How does a small helical protein grip a surface where exposed backbone lies among acidic, basic and nonpolar side chains? Every polar group buried on binding gives up water and needs a new partner, and every nonpolar group has to fit the space available. Our target is a tetracyclin repressor-like C-terminal domain-containing protein from Micromonosporaceae.

Target sequence: MSYYFTVSGDDVWDPALRIGHLFVSLADGAAVVLGIPSGLAPSDDDTCEVDPQVFPRFVGALFECYSESRHPVRRDLIRGILLTSLVLLDRGGLEVPPGFRGERELVEAVRLLAKAM

Starting 92-residue minibinder: SARRRYAAFLLSEAVKRGLISVSDLQDLAFMLLNSANIPQKEIYKYQKKLRKAVGKVAKAEGLDQEKAHEEIDALMADSEEFAEVVGEVAAQ

Computed backbone of the complex, before any changes:
């Protein structure tokens, strides 16, 4: 069974149910620590609407946290959430964080991850 | 490996049941191998079609649908292996 992430009514990711729930939980946990909303709005029908205003701001904060941190554990914990979120932004036609396109390693990692998404 | 054989079974059954065409699988394999040059949204259309087909196979076969979903995603992550399995299915 699939869980669905939508941007303005268009599907952008249909993971297995448990993977979708895991991502929402991880993203919301990061949002609490960052003191901002995630922009993910799950419903009772195995869907999660991605807020096209809030979610890009959340991903921007993830990107800055990742980029500015020298702490390897913090970077590792943030990276998976960040990479998955960047795939959703790209598929949704939403603006990626400023400076992301100049991060060659992250751009490549997003491209590779999207193959399993 | 056992995982590869399981994924190959799912793809083969999806084709045999008419749930996805060999042509669509070959298009997806090409797109995954050339993903740097193809919009991710376009690749996603084919990935979604494949996952839907695999889900129907798993349901019909009494298999764990989440495991089947995860295994096909894992196969797609390795574009060369995915293309090899598609080639094997096409030769059947």
């Amino acid at each position: 069974m699939s869980y669905y992430f939508t941007v303005s009514g268009d599907d952008v990711w249909d993971p297995a149910l448990r993977i979708g729930h895991l991502f929402v939980s991880l993203a919301d946990g990061a949002a609490v620590v960052l003191g901002i909303p995630s922009g993910l709005a799950p419903s009772d029908d195995d869907t999660c609407e991605v807020d096209p205003q809030v979610f890009p701001r959340f991903v921007g904060a993830l990107f800055e946290c990742y980029s500015e941190s020298r702490h390897p554990v913090r970077r590792d914990l943030i990276r998976g959430i960040l990479l998955t979120s960047l795939v959703l932004l790209d598929r949704g036609g939403l603006e990626v964080p400023p400076g992301f396109r100049g991060e060659r390693e992250l751009v490549e990692a997003v491209r590779l991850l999207a193959k399993a998404m | 490996s056992a995982r590869r054989r399981y994924a190959a079974f799912l793809l083969s059954e999806a084709v045999k049941r008419g749930l996805i065409s060999v042509s669509d699988l070959q298009d997806l394999a090409f797109m995954l191998l050339n993903s740097a040059n193809i919009p991710q949204k376009e690749i996603y259309k084919y990935q979604k079609k494949l996952r839907k087909a695999v889900g129907k196979v798993a349901k019909a076969e009494g298999l764990d649908q989440e495991k089947a979903h995860e295994e096909i995603d894992a196969l797609m992550a390795d574009s060369e292996e995915f293309a090899e399995v598609v080639g094997e299915v096409a030769a059947q």

All structures and outcomes here come from computed predictions, not from measured affinities. Each trial mutates the baseline, meaning the best binder so far, and only an improvement replaces it. Mutated positions always belong to the binder, and the partners they touch belong to the target.

Trial 1 is p.Gly55Arg/p.Gly87Ala, in helices 3 and 5, where neither glycine makes steady contact with the target. Following these mutations, predicted binding is enhanced, and both enter the baseline. Arg55 grazes target Ser2, while Ala87 stays clear. So little contact explains little; replacing flexible glycines may steady the helices, but neither mutation can claim the gain alone.

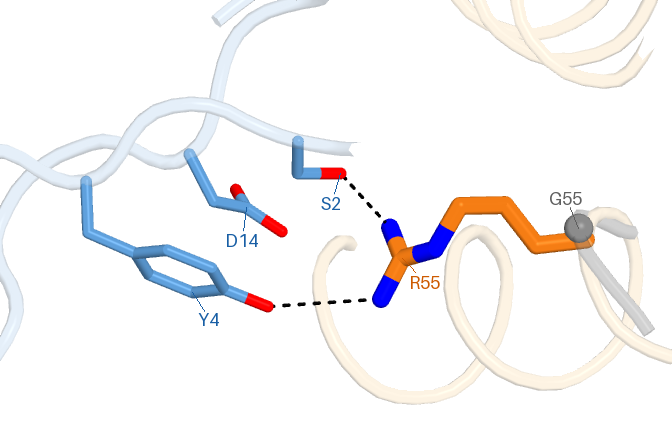
p.Gly55Arg near target Ser2, Tyr4 and Asp14, with the old side chain gray, the new one orange and target residues blue. These views use one predicted model apiece and draw its polar contacts as dashes; only those that persist from model to model count as bonds in the text.

Trial 2, p.Gln40Leu/p.Tyr44Arg, alters helix 3. Gln40 rests on target Ala114. Tyr44 packs against Asp11 through Asp14 and Arg91, hydrogen bonding to Asp14 and to the backbone of Trp13 and Asp14. The pair greatly weakens predicted binding, and no reliable pose emerges. Arginine probably cannot reproduce the ring's fit and would bring positive charge near target Arg91, though Leu40 may contribute.

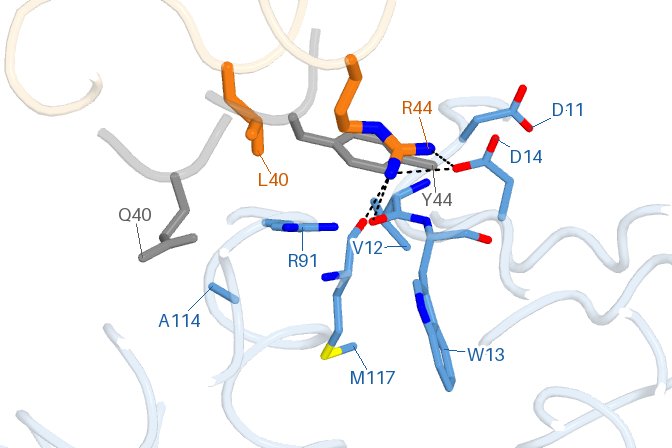
p.Gln40Leu/p.Tyr44Arg with target Asp11 to Asp14, Arg91 and Ala114.

In trial 3, p.Glu42Lys/p.His69Lys, Glu42 has no steady partner, whereas His69 of helix 4 lies on target Pro15 and Ala16 and hydrogen bonds to the Asp14 backbone. With these mutations, the modelled association seems to deteriorate sharply, leaving the pose uncertain. Flexible lysine may be a poor substitute for a compact ring against this loop, although the charge reversal at 42 could also matter.

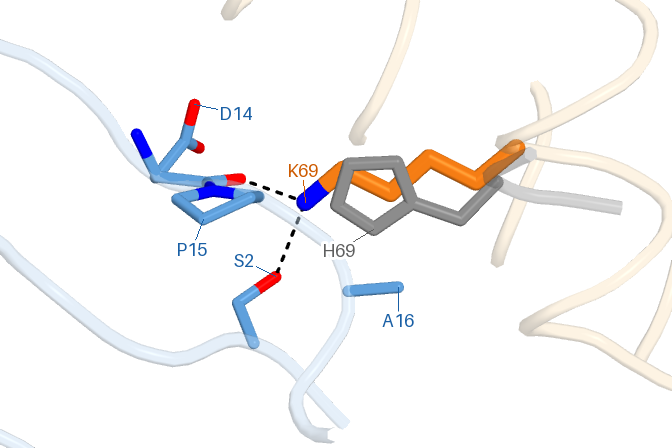
p.His69Lys beside target Asp14, Pro15 and Ala16.

Trial 4 introduces p.Gln40Met/p.Gln47Tyr. Gln40 contacts target Ala114, and Gln47 hydrogen bonds to Arg91 and the backbone of Ala114 and Lys115. Following the exchange, predicted binding is greatly reduced, with no dependable placement. An amide donates and accepts hydrogen bonds in a small space, which bulky tyrosine is unlikely to match. Methionine's share is unresolved.

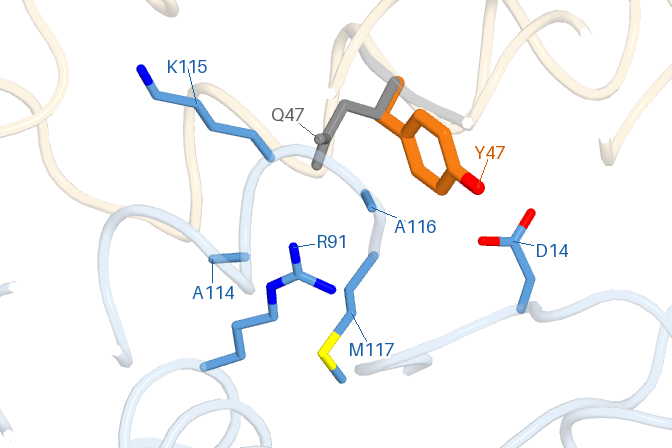
p.Gln47Tyr overlaid on the baseline pose, near target Arg91, Ala114 and Lys115.

Trial 5 is p.Ala36Tyr/p.Met76Gln. Ala36 of helix 2 sits against target Arg111, and Met76 only brushes Lys115. The pair severely weakens predicted binding, and the complex cannot be modelled with confidence. Tyrosine may overcrowd a space suited to a methyl group, or losing methionine may loosen the binder's own packing.

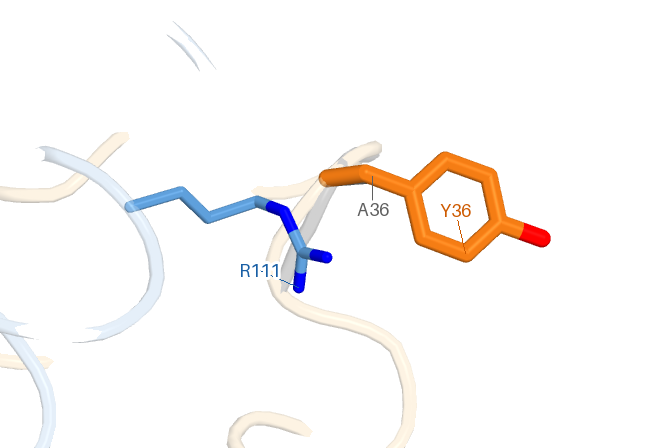
p.Ala36Tyr overlaid on the baseline pose, beside target Arg111.

Trial 6, p.Leu32Ala, shortens a helix 2 residue that packs against target Lys115 and hydrogen bonds to it through its own backbone. With alanine, the computed association seems to deteriorate greatly. The hydrogen bond survives but the packing disappears, suggesting that leucine's nonpolar bulk matters. Remember that lysine offers a hydrocarbon stem as well as a charge.

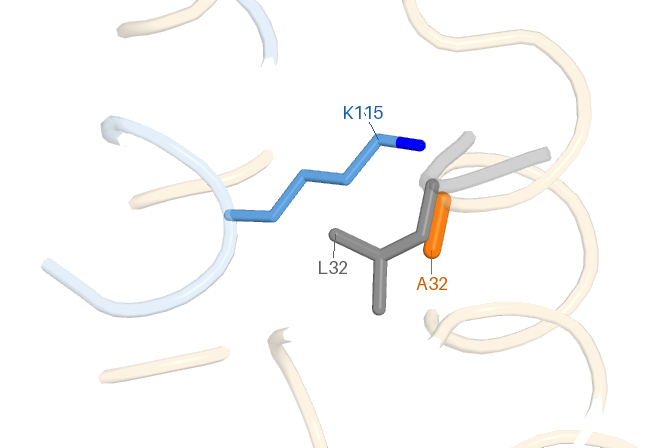
p.Leu32Ala next to target Lys115.

Trial 7 combines p.Leu32Met/p.Glu70Asp. Leu32 meets target Lys115, while Glu70 of helix 4 lies against Ala16 and Ile19. Following these mutations, predicted binding is much reduced. Met32 keeps both kinds of contact, but the shorter Asp70 hardly reaches its partners, and binder Glu66 loses its packing and backbone hydrogen bond with target Leu17. Either mutation might have shifted helix 4.

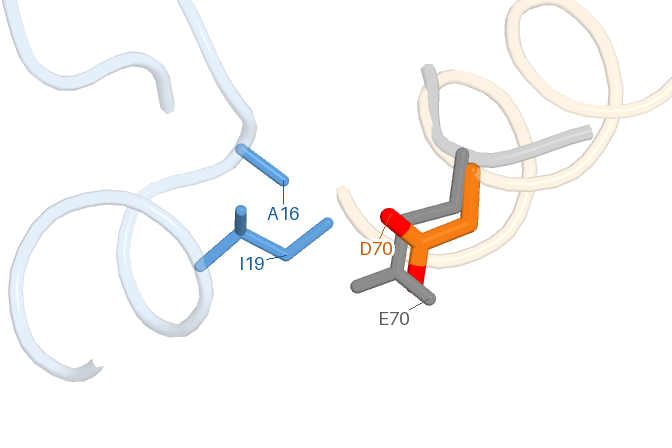
p.Glu70Asp near target Ala16 and Ile19.

Trial 8, p.Ala77Glu, changes a helix 4 residue in faint contact with target Lys115 and Ala116. It greatly weakens predicted binding and yields no trustworthy pose. A nearby lysine does not guarantee a salt bridge: the carboxylate may lack room or be stripped of water without compensation.

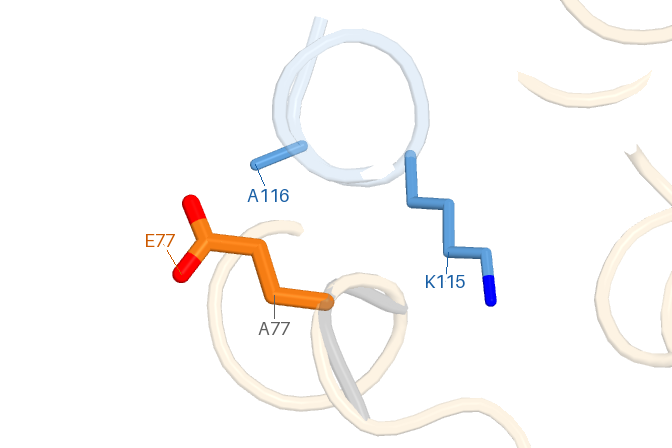
p.Ala77Glu overlaid on the baseline pose, near target Lys115 and Ala116.

Trial 9 is p.Lys48Tyr/p.Glu70Met. Lys48 of helix 3 forms a salt bridge with target Asp11, and Glu70 contacts Ala16 and Ile19. With this pair, the modelled association seems to deteriorate badly, and the binder finds no convincing position. Losing the salt bridge is a plausible cause, but Met70 confounds the comparison.

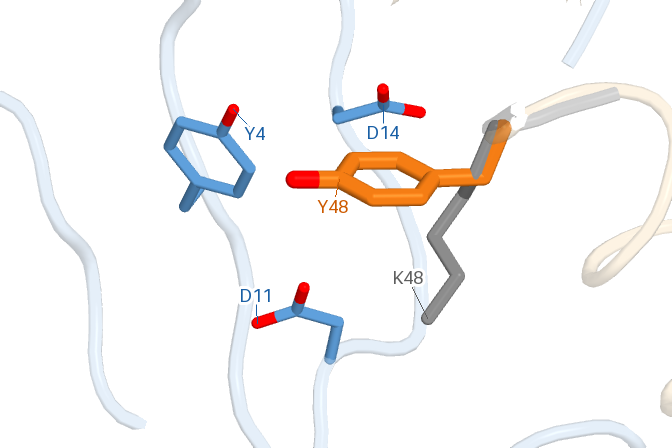
p.Lys48Tyr overlaid on the baseline pose, with target Tyr4, Asp11 and Asp14.

In trial 10, p.Asp73Ile replaces a helix 4 residue that skims target Lys115 and Ala116. Following the mutation, predicted binding is greatly reduced. Ile73 packs on Ala116, and binder Lys41 gains a salt bridge to target Asp10. However, binder Arg51 loses its hydrogen bond to the Met117 backbone, and binder Glu66 loses its Ala16 packing and Leu17 hydrogen bond. The branched side chain apparently gains local contact by disturbing the wider fit.

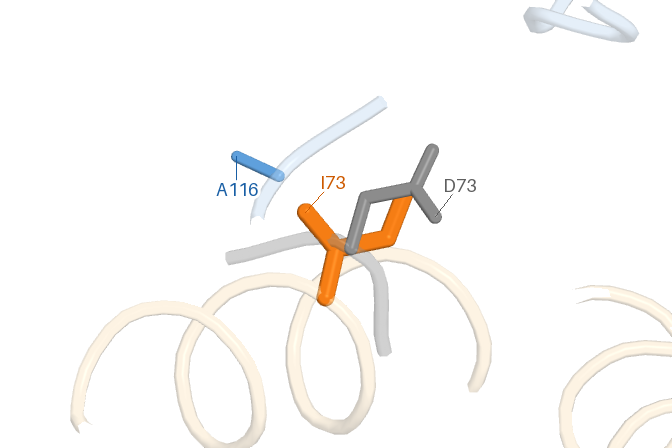
p.Asp73Ile beside target Ala116.

Trial 11, p.Lys48Met, changes only the salt-bridge partner of target Asp11. It markedly weakens predicted binding, leaving no reliable pose. Methionine has similar length but no charge, so this result, consistent with the tyrosine variant, points to the positive charge as the important feature.

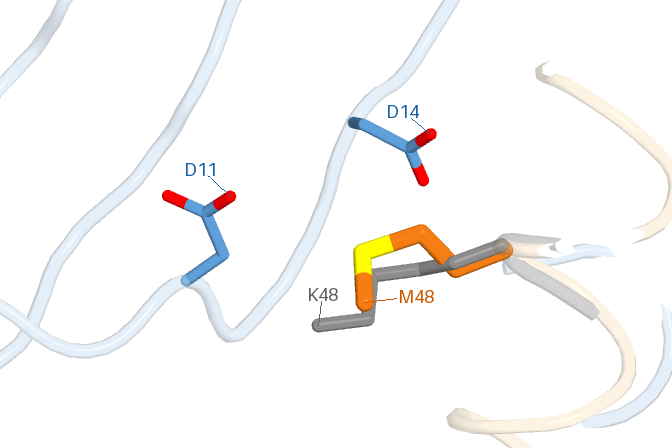
p.Lys48Met near target Asp11 and Asp14.

Trial 12, p.Gln40Ser, shortens the residue resting on target Ala114. With serine, the computed association seems to improve, and the mutation joins the baseline. Ser40 trades that packing for a hydrogen bond to target Arg91. A small polar group probably suits this spot, which agrees with the leucine and methionine results, although both had companion mutations.

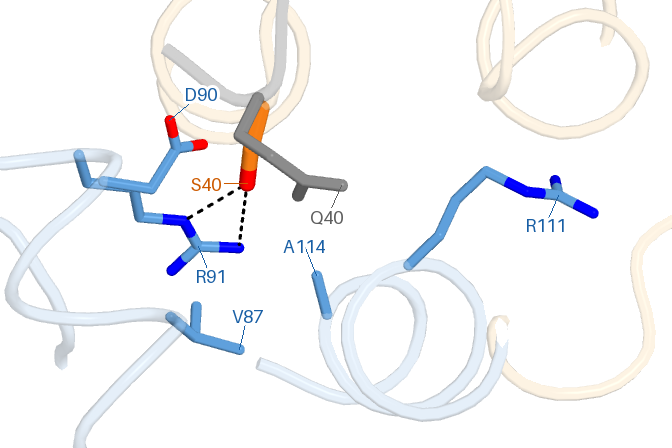
p.Gln40Ser among target Asp90, Arg91, Arg111 and Ala114.

Trial 13 is p.Arg51Lys/p.Glu70Asp. Arg51 of helix 3 forms a salt bridge with target Asp14 and a hydrogen bond to the Met117 backbone; Glu70 packs against Ala16 and Ile19. Following these mutations, predicted binding is essentially unaltered, so the baseline stays. Lys51 preserves both interactions, Asp70 again makes only light contact, and packing elsewhere is both gained and lost. Tolerance of Asp70 here casts suspicion on Met32 in trial 7, though the backgrounds differ.

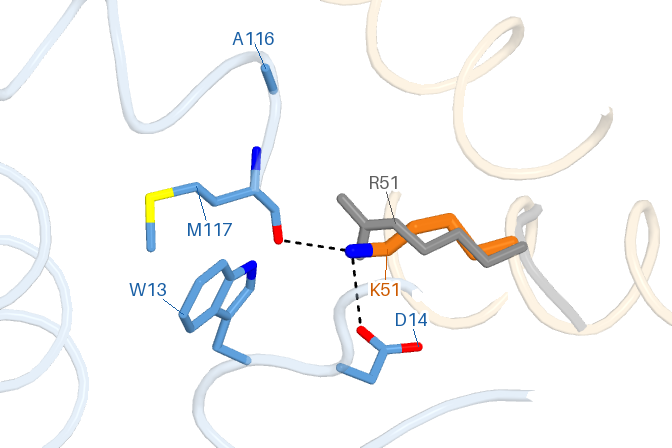
p.Arg51Lys with target Asp14 and Met117.

In trial 14, p.Arg55Phe/p.Ser79Met, Arg55 now lies against target Met1, and Ser79 of helix 5 hydrogen bonds to Lys115. The pair greatly weakens predicted binding. Phe55 still packs on Met1, while Met79 touches Lys115 without the hydrogen bond. Nonpolar contact seems an inadequate replacement for polar character at one or both positions.

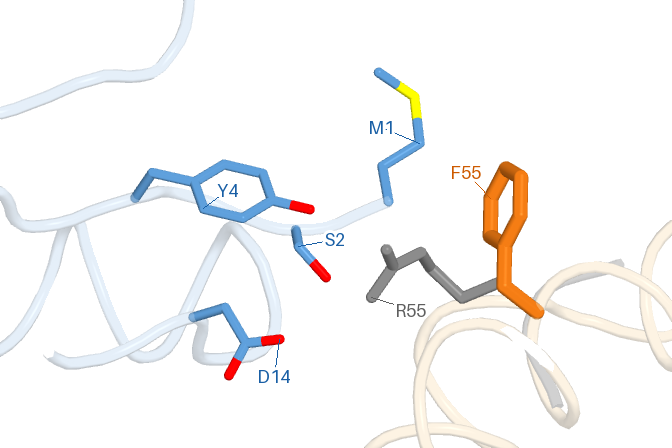
p.Arg55Phe near target Met1, Ser2 and Tyr4.

Trial 15, p.Tyr44Ile/p.Arg55Lys, alters the ring spanning target Asp11 through Asp14 and Arg91, along with the arginine on Met1. With these mutations, the modelled association seems to deteriorate steeply, and no credible pose remains. Isoleucine, like arginine earlier, lacks tyrosine's flat ring and hydroxyl. That is the likelier cause, though neither trial isolates position 44.

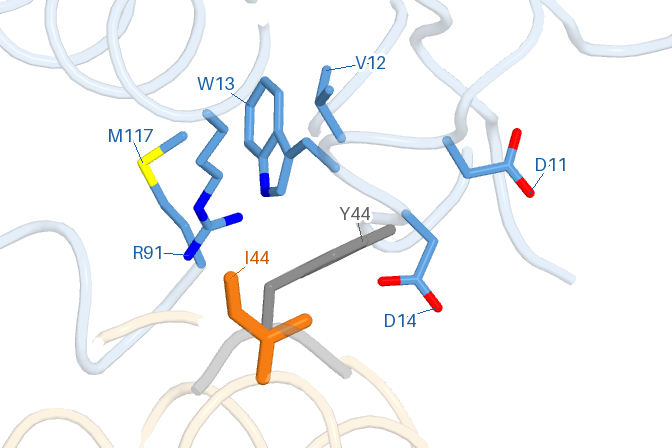
p.Tyr44Ile with target Asp11 to Asp14 and Arg91.

Trial 16 is p.Leu75Asn/p.Glu81Leu, in helices 4 and 5, where neither residue steadily touches the target. Following these mutations, predicted binding is enhanced, and both are carried forward. The new residues also stay off the interface, so contacts do not explain the gain. An effect on the binder's own fold is possible.

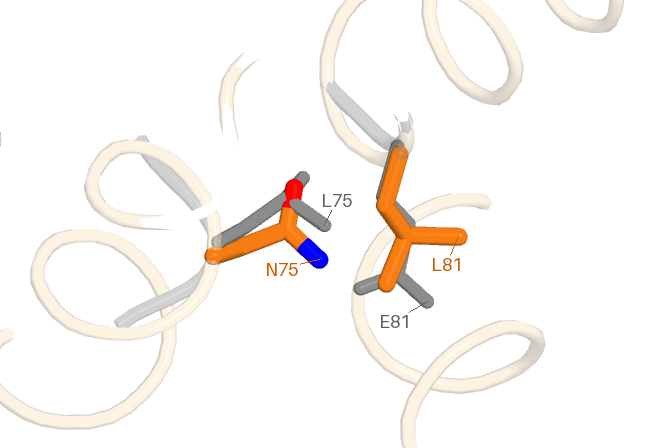
p.Leu75Asn/p.Glu81Leu, with no target residue close enough to draw.

Trial 17, p.Glu66Ile, replaces a helix 4 residue that packs against target Leu17 and hydrogen bonds to its backbone. It strongly weakens predicted binding. Ile66 only grazes Ala16, Leu17 and Arg18, and binder His69 loses a hydrogen bond to the Ala16 backbone. Glutamate likely anchors this edge by accepting a hydrogen bond, which isoleucine's side chain cannot do.

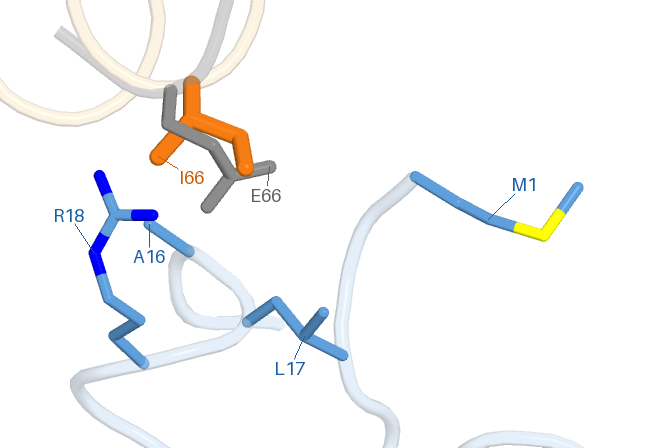
p.Glu66Ile beside target Ala16, Leu17 and Arg18.

Trial 18 is p.Arg51Gln/p.Glu66Arg. Arg51 engages target Asp14 and Met117, and Glu66 holds Leu17. With this pair, the computed association seems to deteriorate drastically, with no well-defined pose. Glutamine cannot form the Asp14 salt bridge, while Arg66 removes an acceptor and puts positive charge near target Arg18. Either could suffice.

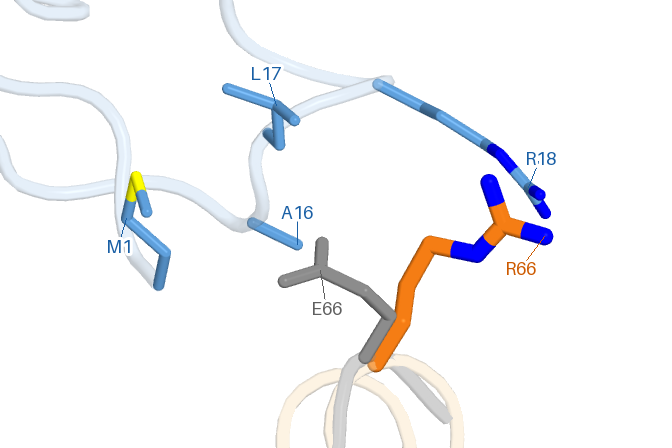
p.Glu66Arg overlaid on the baseline pose, near target Leu17 and Arg18.

Trial 19, p.Ala83Ser, changes a helix 5 residue with no steady target contact. Following the mutation, predicted binding is about the same, and the baseline is kept. Ser83 likewise makes no steady contact, as might be expected for a small change away from the interface.

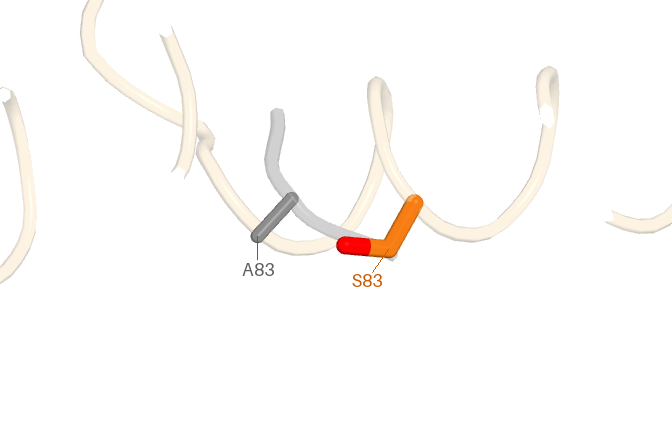
p.Ala83Ser, with the old binder overlaid on the new pose and no target residue close enough to draw.

The best design is therefore that of trial 16, carrying p.Gln40Ser/p.Gly55Arg/p.Leu75Asn/p.Glu81Leu/p.Gly87Ala. Its interface is modelled with confidence, and its predicted binding is far better than at the start.

Final sequence: SARRRYAAFLLSEAVKRGLISVSDLQDLAFMLLNSANIPSKEIYKYQKKLRKAVRKVAKAEGLDQEKAHEEIDANMADSELFAEVVAEVAAQ

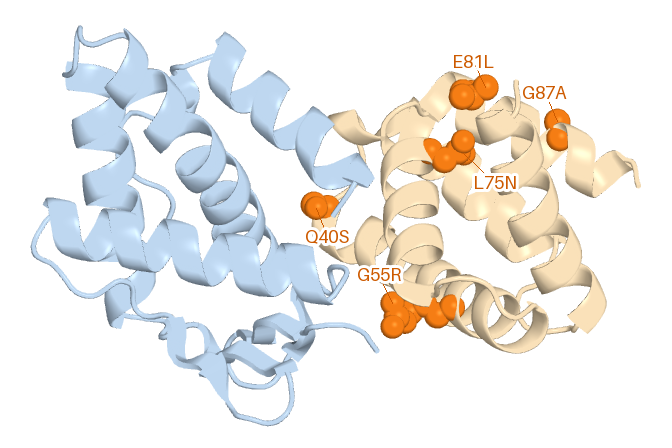
The whole final complex, with the target pale blue, the binder pale orange and side chains that differ from the start as orange spheres.

What does this target want? The predictions favor a binder whose helix 3 places Tyr44 across target Asp11 through Asp14, a positive charge at 48 for Asp11, and arginine or lysine at 51 for Asp14. Small, polar Ser40 and the Gln47 amide suit target Arg91. On helix 4, they favor an acceptor such as Glu66 for the Leu17 backbone, and His69 against Pro15 and Ala16. Target Lys115 is best met by Leu32 and the Ser79 hydroxyl, and Arg111 by compact Ala36. Support is firmest at 32, 40, 48 and 66, where single mutations were tried; the other preferences rest on paired mutations and modelled contacts.

The predictions disfavor trimming Leu32, placing glutamate at 77 or isoleucine at 73, and exchanging salt bridges or backbone hydrogen bonds for nonpolar bulk. They favor preserving this polar network while seeking gains at its margins and in the binder's own helices.